# Substitutions in an antibody Fv against plastocyanin

The target was plastocyanin from Pseudomonadota: MTPVFSTLVRAASLVLGSTGLLFAFADAALADDSRTFTVVNGTSLPIRQIIVSPHDQSQWGPNLLRVPLLQPGQSHTVTVPPSFTDCNQDIKVAFEGIDAQPVWEYLNICNLRRIKLQYDAMSGVPLASYDE

The starting Fv, with heavy (H:) and light (L:) chains each numbered sequentially: VH: QVQLQQSGAELARPGASVKLSCKASGYTFTDYFISWVKQRTGQGLEWIGENVPGTGDAYHNEKFRGKATLTADKSSSTAYVQLSSLTSEDSAVYFCARLDYYITLDYWGQGTLVTVSA VL: DVLMTQTPLSLPVSLGDQASISCRSSQSLVDINGNTYLEWYLQKPGQSPKLLIYKVSNRYSGVPDRFSGSGSGTDFTLKISRVEAEDLGVYYCFQFTHVPPTFGGGTKLEIK

Predicted structure:
């Protein structure tokens, strides 16, 4: 889901008549290359680790969480190290209470602002919704 | 030439508040966290918490919750720690340091001395 | 919180000696992927700390090869193969694996 026209066109065209006028132009332009994005725990389990790797390389970095647990519904901002030059990354999490470590694949973190992680423990299927 | 320039020494009375600054240059401010570290004379180093400049979030060592308030201003590339309800226990040098996620605290400011005396 | 215990507290040396500083943690510093986030810093008098070693054994850019780090789990060592005057100061170990990150109490390297 890549709302490219919504980022640029809305900032230029629609903000004159919309609520959120002060916010839409400046923040959208400044956030698109920060390698910083918000992770929302959209699962039913506390997350204890969030790590990233360049897509399909299994070169996982250190835990990006700065709290012991990210509770369901909570969000946490992560910054990926500049030494990761690839924009396409995989995200792996570890939960409190189960051993599964699901992976969300092929995310463009150079454009990513926010991702909501969803996981059905019965089916083992990771799902996400995100803004770029 | 990454540089973290900290504000000057503070002399304060018990019960007052002070706000310390850490101005970053030579890199993209929103790409890194800024950690704050306390060093009391004759004692070691304590991690206070960190700013997330990209979002304005902050994460605190629980020992400093209520004592230290961490903020950041993206437009000036400056991180702040405000120390409230000062006591003699708050007399220390306060460092800011840039957190490179793989390497940890790779660049440090010069430190700001805070002296709390009656 | 993870307690980081350094020994010795003070280490008097002659220039050219080998030096060895120990750091022990109250919990394993190995994360779920097998990585160990244990660092060493040097603070010279009147200065801020400077990073020497990260992830147990990796020398930071510009750090001389006479510095080496080793260890695993809960036991870690910093070695200086031949002490020079610029190496004098207080050495701190630091763990980043667990929240909150914590420092050791320091080891002062000083002239005998």
């Amino acid at each position: 889901m890549t709302p490219v026209f919504s980022t640029l066109v809305r900032a230029a065209s629609l903000v004159l008549g919309s609520t959120g006028l002060l916010f839409a132009f400046a923040d959208a332009a400044l956030a698109d290359d920060s390698r910083t994005f918000t992770v929302v725990n959209g699962t039913s389990l506390p997350i204890r680790q969030i790590i990233v790797s360049p897509h399909d390389q299994s070169q996982w970095g250190p835990n990006l969480l700065r709290v012991p647990l990210l509770q369901p519904g909570q969000s946490h901002t992560v910054t990926v190290p500049p030494s990761f030059t690839d924009c396409n990354q995989d995200i792996k999490v570890a939960f409190e209470g189960i051993d599964a470590q699901p992976v969300w694949e092929y995310l463009n973190i150079c454009n990513l602002r926010r991702i909501k992680l969803q996981y059905d423990a019965m089916s083992g299927v990771p799902l996400a919704s995100y803004d770029e | 030439q990454v540089q973290l320039q900290q504000s000057g020494a503070e002399l304060a009375r018990p019960g007052a508040s002070v706000k310390l600054s850490c101005k970053a240059s030579g890199y993209t401010f929103t790409d890194y966290f800024i950690s704050w570290v306390k060093q009391r004379t004759g004692q070691g180093l304590e991690w206070i918490g960190e700013n997330v400049p990209g979002t304005g979030d902050a994460y605190h060592n629980e020992k400093f919750r209520g004592k230290a308030t961490l903020t950041a201003d993206k437009s000036s590339s400056t991180a702040y720690v405000q120390l409230s309800s000062l006591t003699s226990e708050d007399s220390a040098v306060y460092f800011c340091a840039r957190l490179d996620y793989y390497i940890t605290l790779d660049y440090w400011g010069q430190g700001t001395l805070v002296t709390v005396s009656a | 919180d993870v307690l980081m215990t350094q020994t010795p507290l003070s280490l008097p040396v002659s220039l050219g000696d080998q030096a060895s500083i120990s750091c022990r943690s109250s919990q394993s510093l190995v994360d779920i992927n097998g990585n160990t986030y244990l660092e060493w810093y040097l603070q010279k008098p009147g200065q801020s700390p400077k990073l020497l070693i990260y992830k147990v054994s990796n020398r930071y850019s510009g750090v001389p090869d006479r510095f080496s780090g080793s260890g695993s789990g809960t036991d870690f060592t910093l070695k200086i193969s031949r002490v020079e005057a610029e190496d004098l100061g207080v050495y701190y170990c630091f763990q980043f694996t667990h929240v909150p990150p914590t420092f050791g109490g320091g080891t002062k390297l000083e002239i005998k």

All structures and binding effects described here came from computation, not experiment.

Step 1. H:Y102N in CDR-H3 was paired with L:I32G in CDR-L1. The starting design had no reliable pose, so neither old residue had assignable contacts. The variant ranked lower. It too could not be placed with confidence, leaving the decline unexplained.

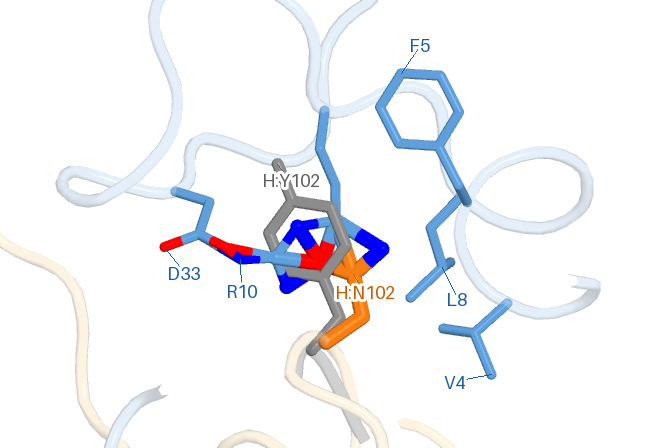
H:Y102N near target F5, L8 and R10, with the old binder laid onto the new pose (old side chain gray, new orange, target residues blue). These views use one predicted model apiece and draw its polar contacts as dashes; the text follows the consensus of the predictions, so the two can differ.

Step 2. H:E50Y replaced a CDR-H2 glutamate whose partners were likewise unknown. This design also ranked below the start, which remained the running best. Its pose was too uncertain to show why.

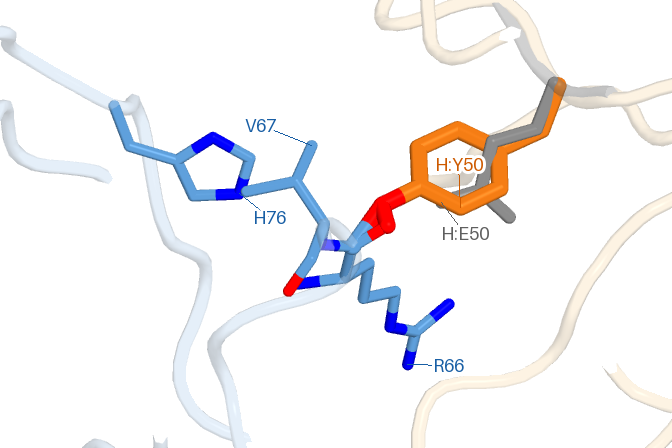
H:E50Y near target R66, V67 and H76, with the old binder laid onto the new pose.

Step 3. L:N33E put an acid in place of a CDR-L1 asparagine with no established contacts. The design ranked far higher and became the running best. In the pose that emerged, L:E33 lay against target I51 and W60 and formed a salt bridge with K92. That charge pair probably helped anchor the loop.

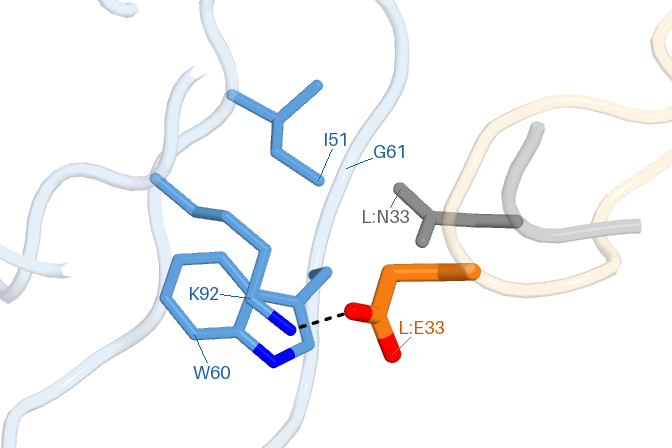
L:N33E with target I51, W60, G61 and K92.

Step 4. H:V52L was combined with L:Y60F. The CDR-H2 valine had grazed target T79, while the CDR-L2 tyrosine had no persistent contact. A weaker binder was predicted. The leucine only brushed target T36, T77 and T79, L:F60 stayed unengaged, and H:F33 lost its packing on T79, possibly displaced by the larger side chain.

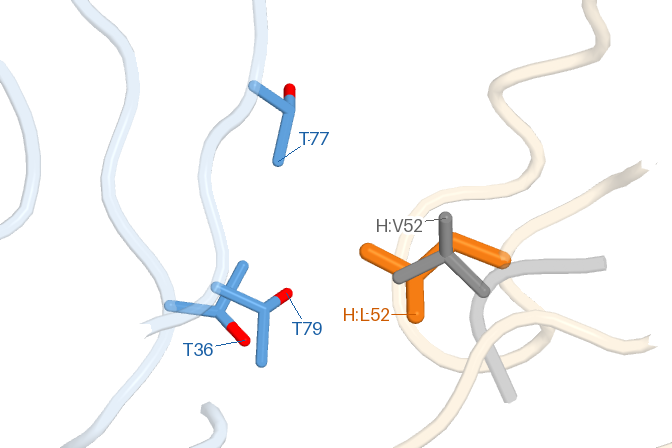
H:V52L with target T36, T77 and T79.

Step 5. H:V52L was then made alone, again replacing the valine at the edge of target T79. It ranked lower. Leucine now rested on T79 and H:D57 on T77, but H:F33 again lost T79. In this background, the new contacts apparently did not repay the lost aromatic packing.

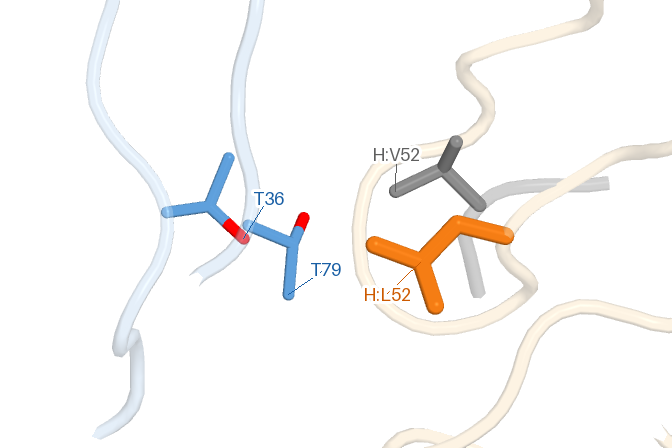
H:V52L with target T36 and T79.

Step 6. L:E33D shortened the glutamate that touched target I51 and W60 and paired with K92. The result was expected to bind more weakly. Aspartate retained only W60, although L:D31 gained a hydrogen bond to target Q49. The charge was unchanged, so the likely shortcoming was reach.

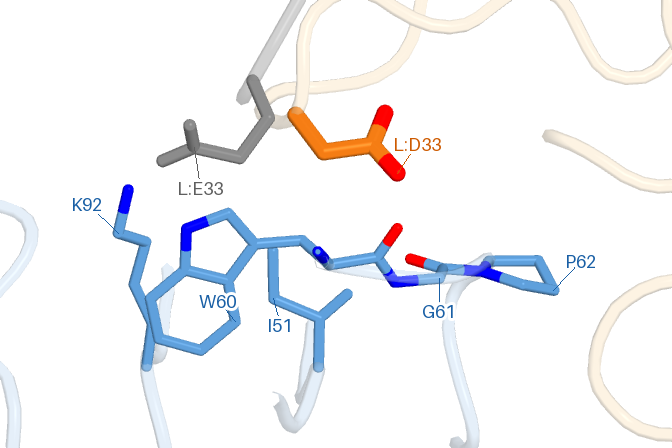
L:E33D with target I51, W60 and K92.

Step 7. H:Y102W and H:I103G altered adjacent CDR-H3 positions. The tyrosine had leaned on target F84, and the isoleucine had no stable partner. The pair ranked higher, and both were carried forward. Tryptophan covered target G61 and P62, glycine made no lasting contact, and H:Y101 lost a hydrogen bond to the P62 backbone. The broad indole may have suited this glycine-proline surface, or the new glycine may have eased the loop's fit; their effects were not separated.

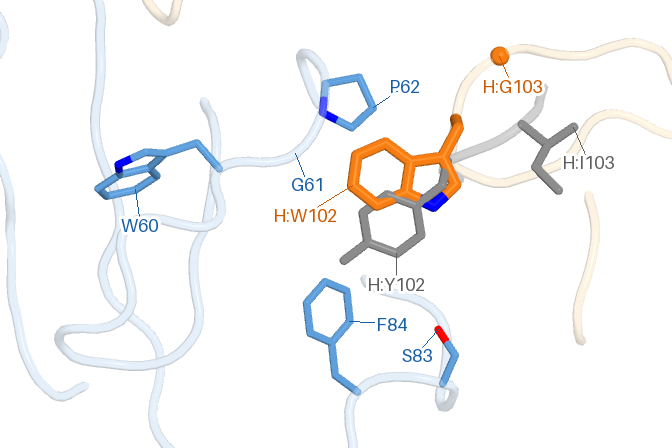
H:Y102W and H:I103G with target G61, P62 and F84.

Step 8. H:Y59E replaced a CDR-H2 tyrosine that lay against target R66 and H76 and hydrogen-bonded to the T77 backbone. The design ranked far below the running best. Glutamate still touched R66 and H76, but lost the hydrogen bond and formed no salt bridge. The site seemed to favor the ring and its hydroxyl over a charge complementary to the arginine.

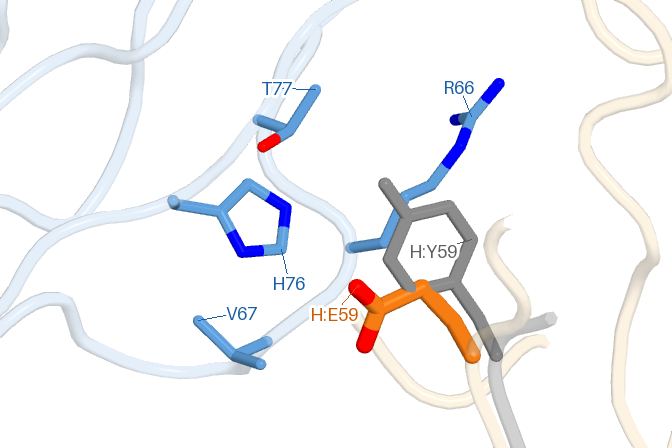
H:Y59E with target R66, H76 and T77.

Step 9. H:D31Q accompanied L:E33L. The CDR-H1 aspartate had skimmed target P81 and P82, while the glutamate had contacted I51 and W60 and bridged to K92. Much weaker binding was predicted, and no reliable pose remained. Loss of the salt bridge was a plausible cause, though the heavy-chain substitution may have contributed.

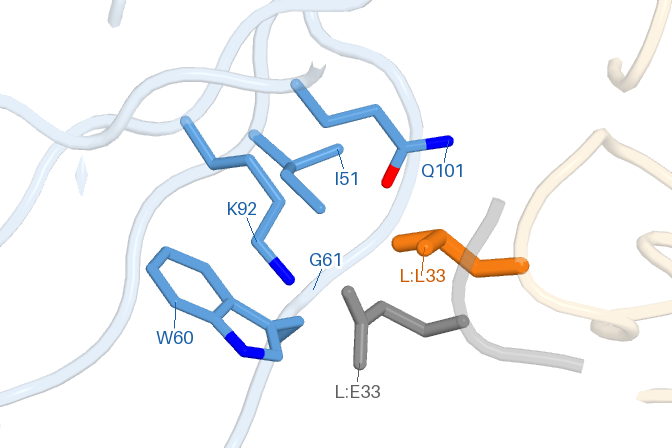
L:E33L with target I51, W60 and K92.

Step 10. H:D57E and L:F96L changed two lightly engaged residues, the aspartate beside target T77 and the CDR-L3 phenylalanine beside P62 and R66. Together they ranked lower. The glutamate packed against T77 and hydrogen-bonded to it, whereas the leucine held no steady contact. Removing the ring may have cost more than the longer acid gained.

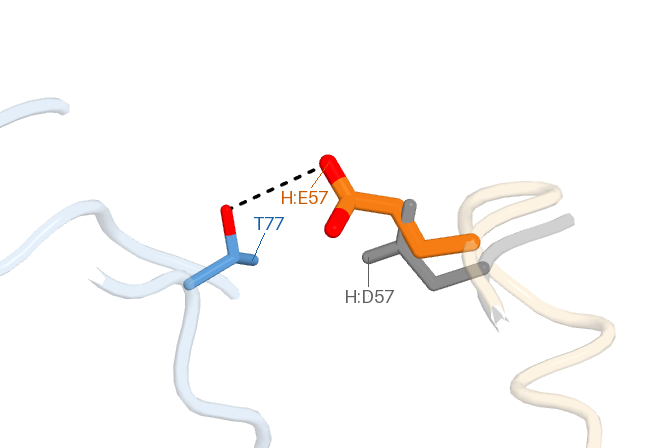
H:D57E with target T77.

Step 11. H:Y101F was joined by the reversion L:E33N. The CDR-H3 tyrosine had covered target G61, P62, P81 and F84, and the glutamate had engaged I51, W60 and K92. This variant was expected to be a weaker binder. Phenylalanine added target V52, L64 and V80, and other binder residues gained contacts too, but asparagine lost I51 and offered K92 only a hydrogen bond. The missing charge pair probably outweighed the wider packing.

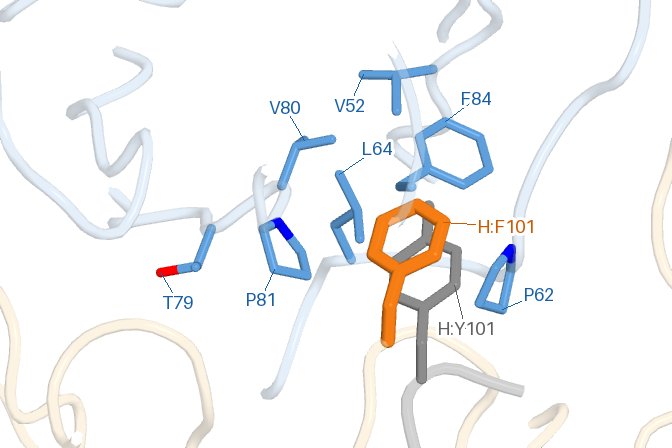
H:Y101F with target V52, P62, L64, V80, P81 and F84.

Step 12. H:V52L returned, this time with L:H98F in CDR-L3. The valine had only grazed target T79, and the histidine had no regular partner. The combination ranked higher and became the running best. Neither new residue gained a contact, but H:F33 settled on target R66, H:T55 moved from T36 to T77, and H:D57 hydrogen-bonded to T77 as H:Y59 lost its bond there. The benefit appeared indirect. Since H:V52L alone had ranked lower, the difference might have come from L:F98 or from the CDR-H3 substitutions adopted in between.

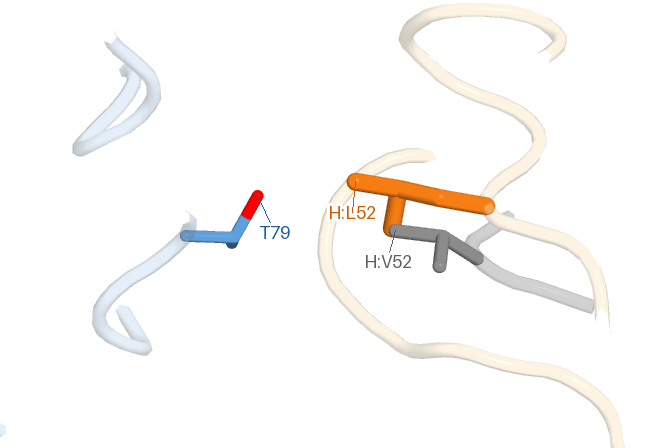
H:V52L with target T79.

Step 13. H:L52Y and H:Y101D replaced the leucine bordering target T79 and the tyrosine spread over G61, P62, L64, V80, P81 and F84. The ranking was essentially unchanged, and the running best stood. H:Y52 met T79 and hydrogen-bonded to target R35, which also formed a salt bridge with H:D31. H:D101 touched P81 and P82 and hydrogen-bonded to the side chain and backbone of target S83. These polar gains perhaps balanced the loss of aromatic packing and of CDR-H2 contacts with target T77 and V67.

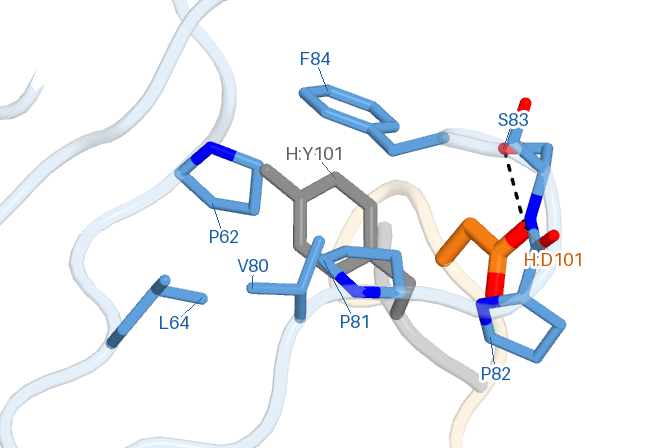
H:Y101D with target P81, P82, S83 and F84.

Step 14. H:L99D and L:I32E exchanged two hydrophobic residues for acids. The CDR-H3 leucine had brushed target R66, and the isoleucine had nestled among Q49, I51, K92, A94 and Q101. The variant ranked far lower and could not be placed reliably. Burying a charge against I51 and A94 was a likely penalty, although neither substitution was tested alone.

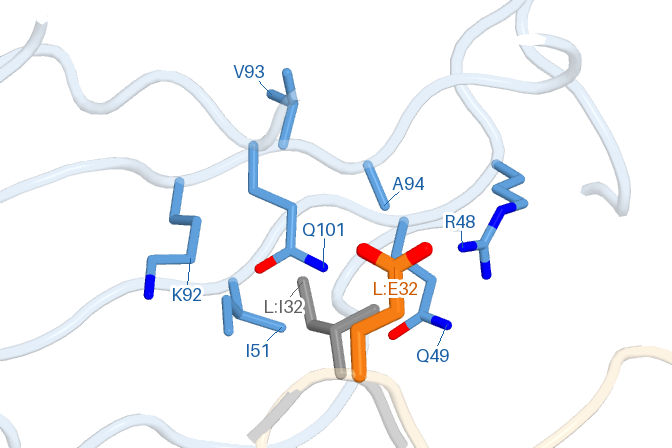
L:I32E near target Q49, I51, K92 and A94, with the variant laid onto the earlier design's pose.

Step 15. L:D31K and L:I32T changed an aspartate lightly touching target Q49 and G61 and the isoleucine seated by I51 and A94. A far weaker binder was expected, and its pose was uncertain. Threonine offered less nonpolar surface, and lysine brought positive charge into a loop facing target K92; either could have mattered.

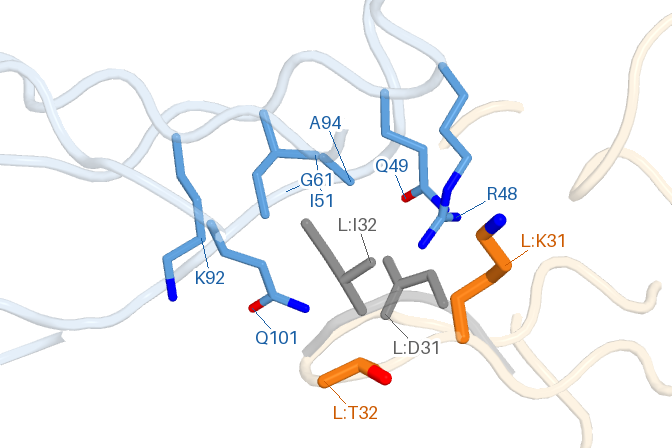
L:D31K and L:I32T near target Q49, I51, G61 and K92, with the variant laid onto the earlier design's pose.

Step 16. L:I32G with L:E33N replaced the neighbors that together covered target Q49, I51, W60, K92, A94 and Q101. The ranking fell sharply, and no dependable pose was found. Removing both the hydrophobic side chain and the charge probably left CDR-L1 without its anchor.

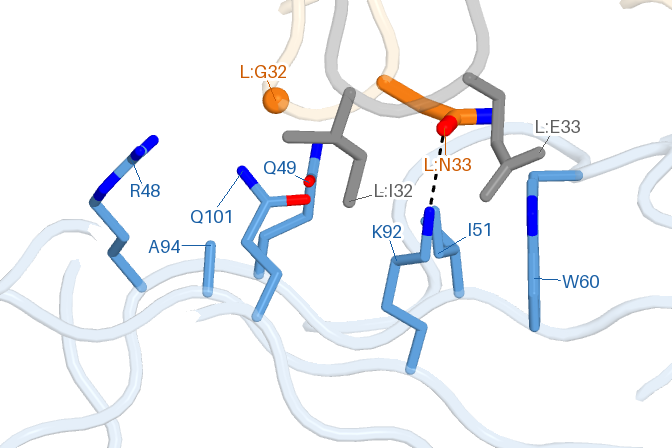
L:I32G and L:E33N with target Q49, I51, W60, K92 and A94.

Step 17. L:E33N was paired with L:F96Y. The glutamate had held target I51, W60 and K92, and the phenylalanine had rested on P62 and R66. This design ranked far lower. Asparagine kept I51 and W60 but lost K92, and CDR-H2 lost contacts with target T77 and V67. New hydrogen bonds from L:Y96 to R66 and from the L:I32 backbone to target Q49 apparently did not compensate.

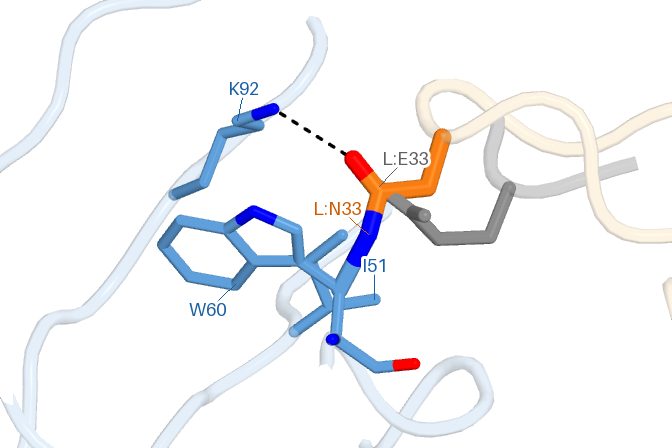
L:E33N with target I51, W60 and K92.

The best design overall came from step 12 and carried H:V52L, H:Y102W, H:I103G, L:N33E and L:H98F. It ranked far above the start, with a moderately confident predicted interface.

Its sequence: VH: QVQLQQSGAELARPGASVKLSCKASGYTFTDYFISWVKQRTGQGLEWIGENLPGTGDAYHNEKFRGKATLTADKSSSTAYVQLSSLTSEDSAVYFCARLDYWGTLDYWGQGTLVTVSA VL: DVLMTQTPLSLPVSLGDQASISCRSSQSLVDIEGNTYLEWYLQKPGQSPKLLIYKVSNRYSGVPDRFSGSGSGTDFTLKISRVEAEDLGVYYCFQFTFVPPTFGGGTKLEIK

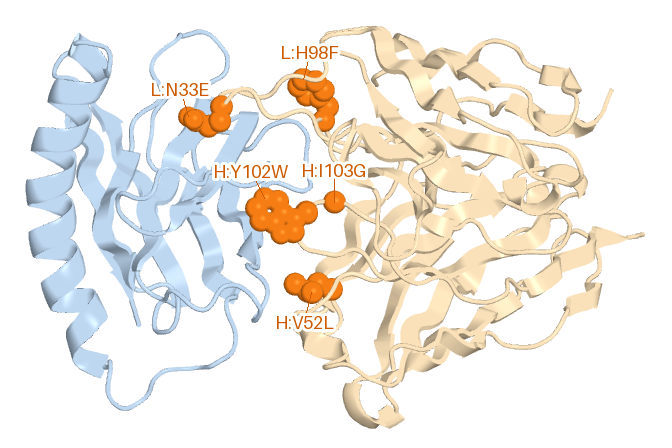
The final complex, with the target pale blue, the binder pale orange and side chains that differ from the start as orange spheres.

The predictions most clearly favored glutamate at L:33, long enough to lie along target I51 and W60 and pair with K92. Beside it, they favored hydrophobic L:I32 on the strand surface around target I51 and A94, although that position was only ever changed alongside another.

Aromatic side chains carried much of the remaining modelled interface. H:Y101 and H:W102 covered target G61, P62 and F84, though a design with H:D101 and H:Y52 ranked similarly. H:Y59, H:F33 and L:F96 surrounded target R66, which formed a salt bridge with H:E50, while the small polar H:T55 and H:D57 met target T77.

The predictions disfavored shortening or neutralizing L:E33, replacing H:Y59 with glutamate, exchanging H:E50 for tyrosine, and designs with glycine or a polar residue at L:32. Extra packing or hydrogen bonds elsewhere never made up for losing the salt bridge to target K92.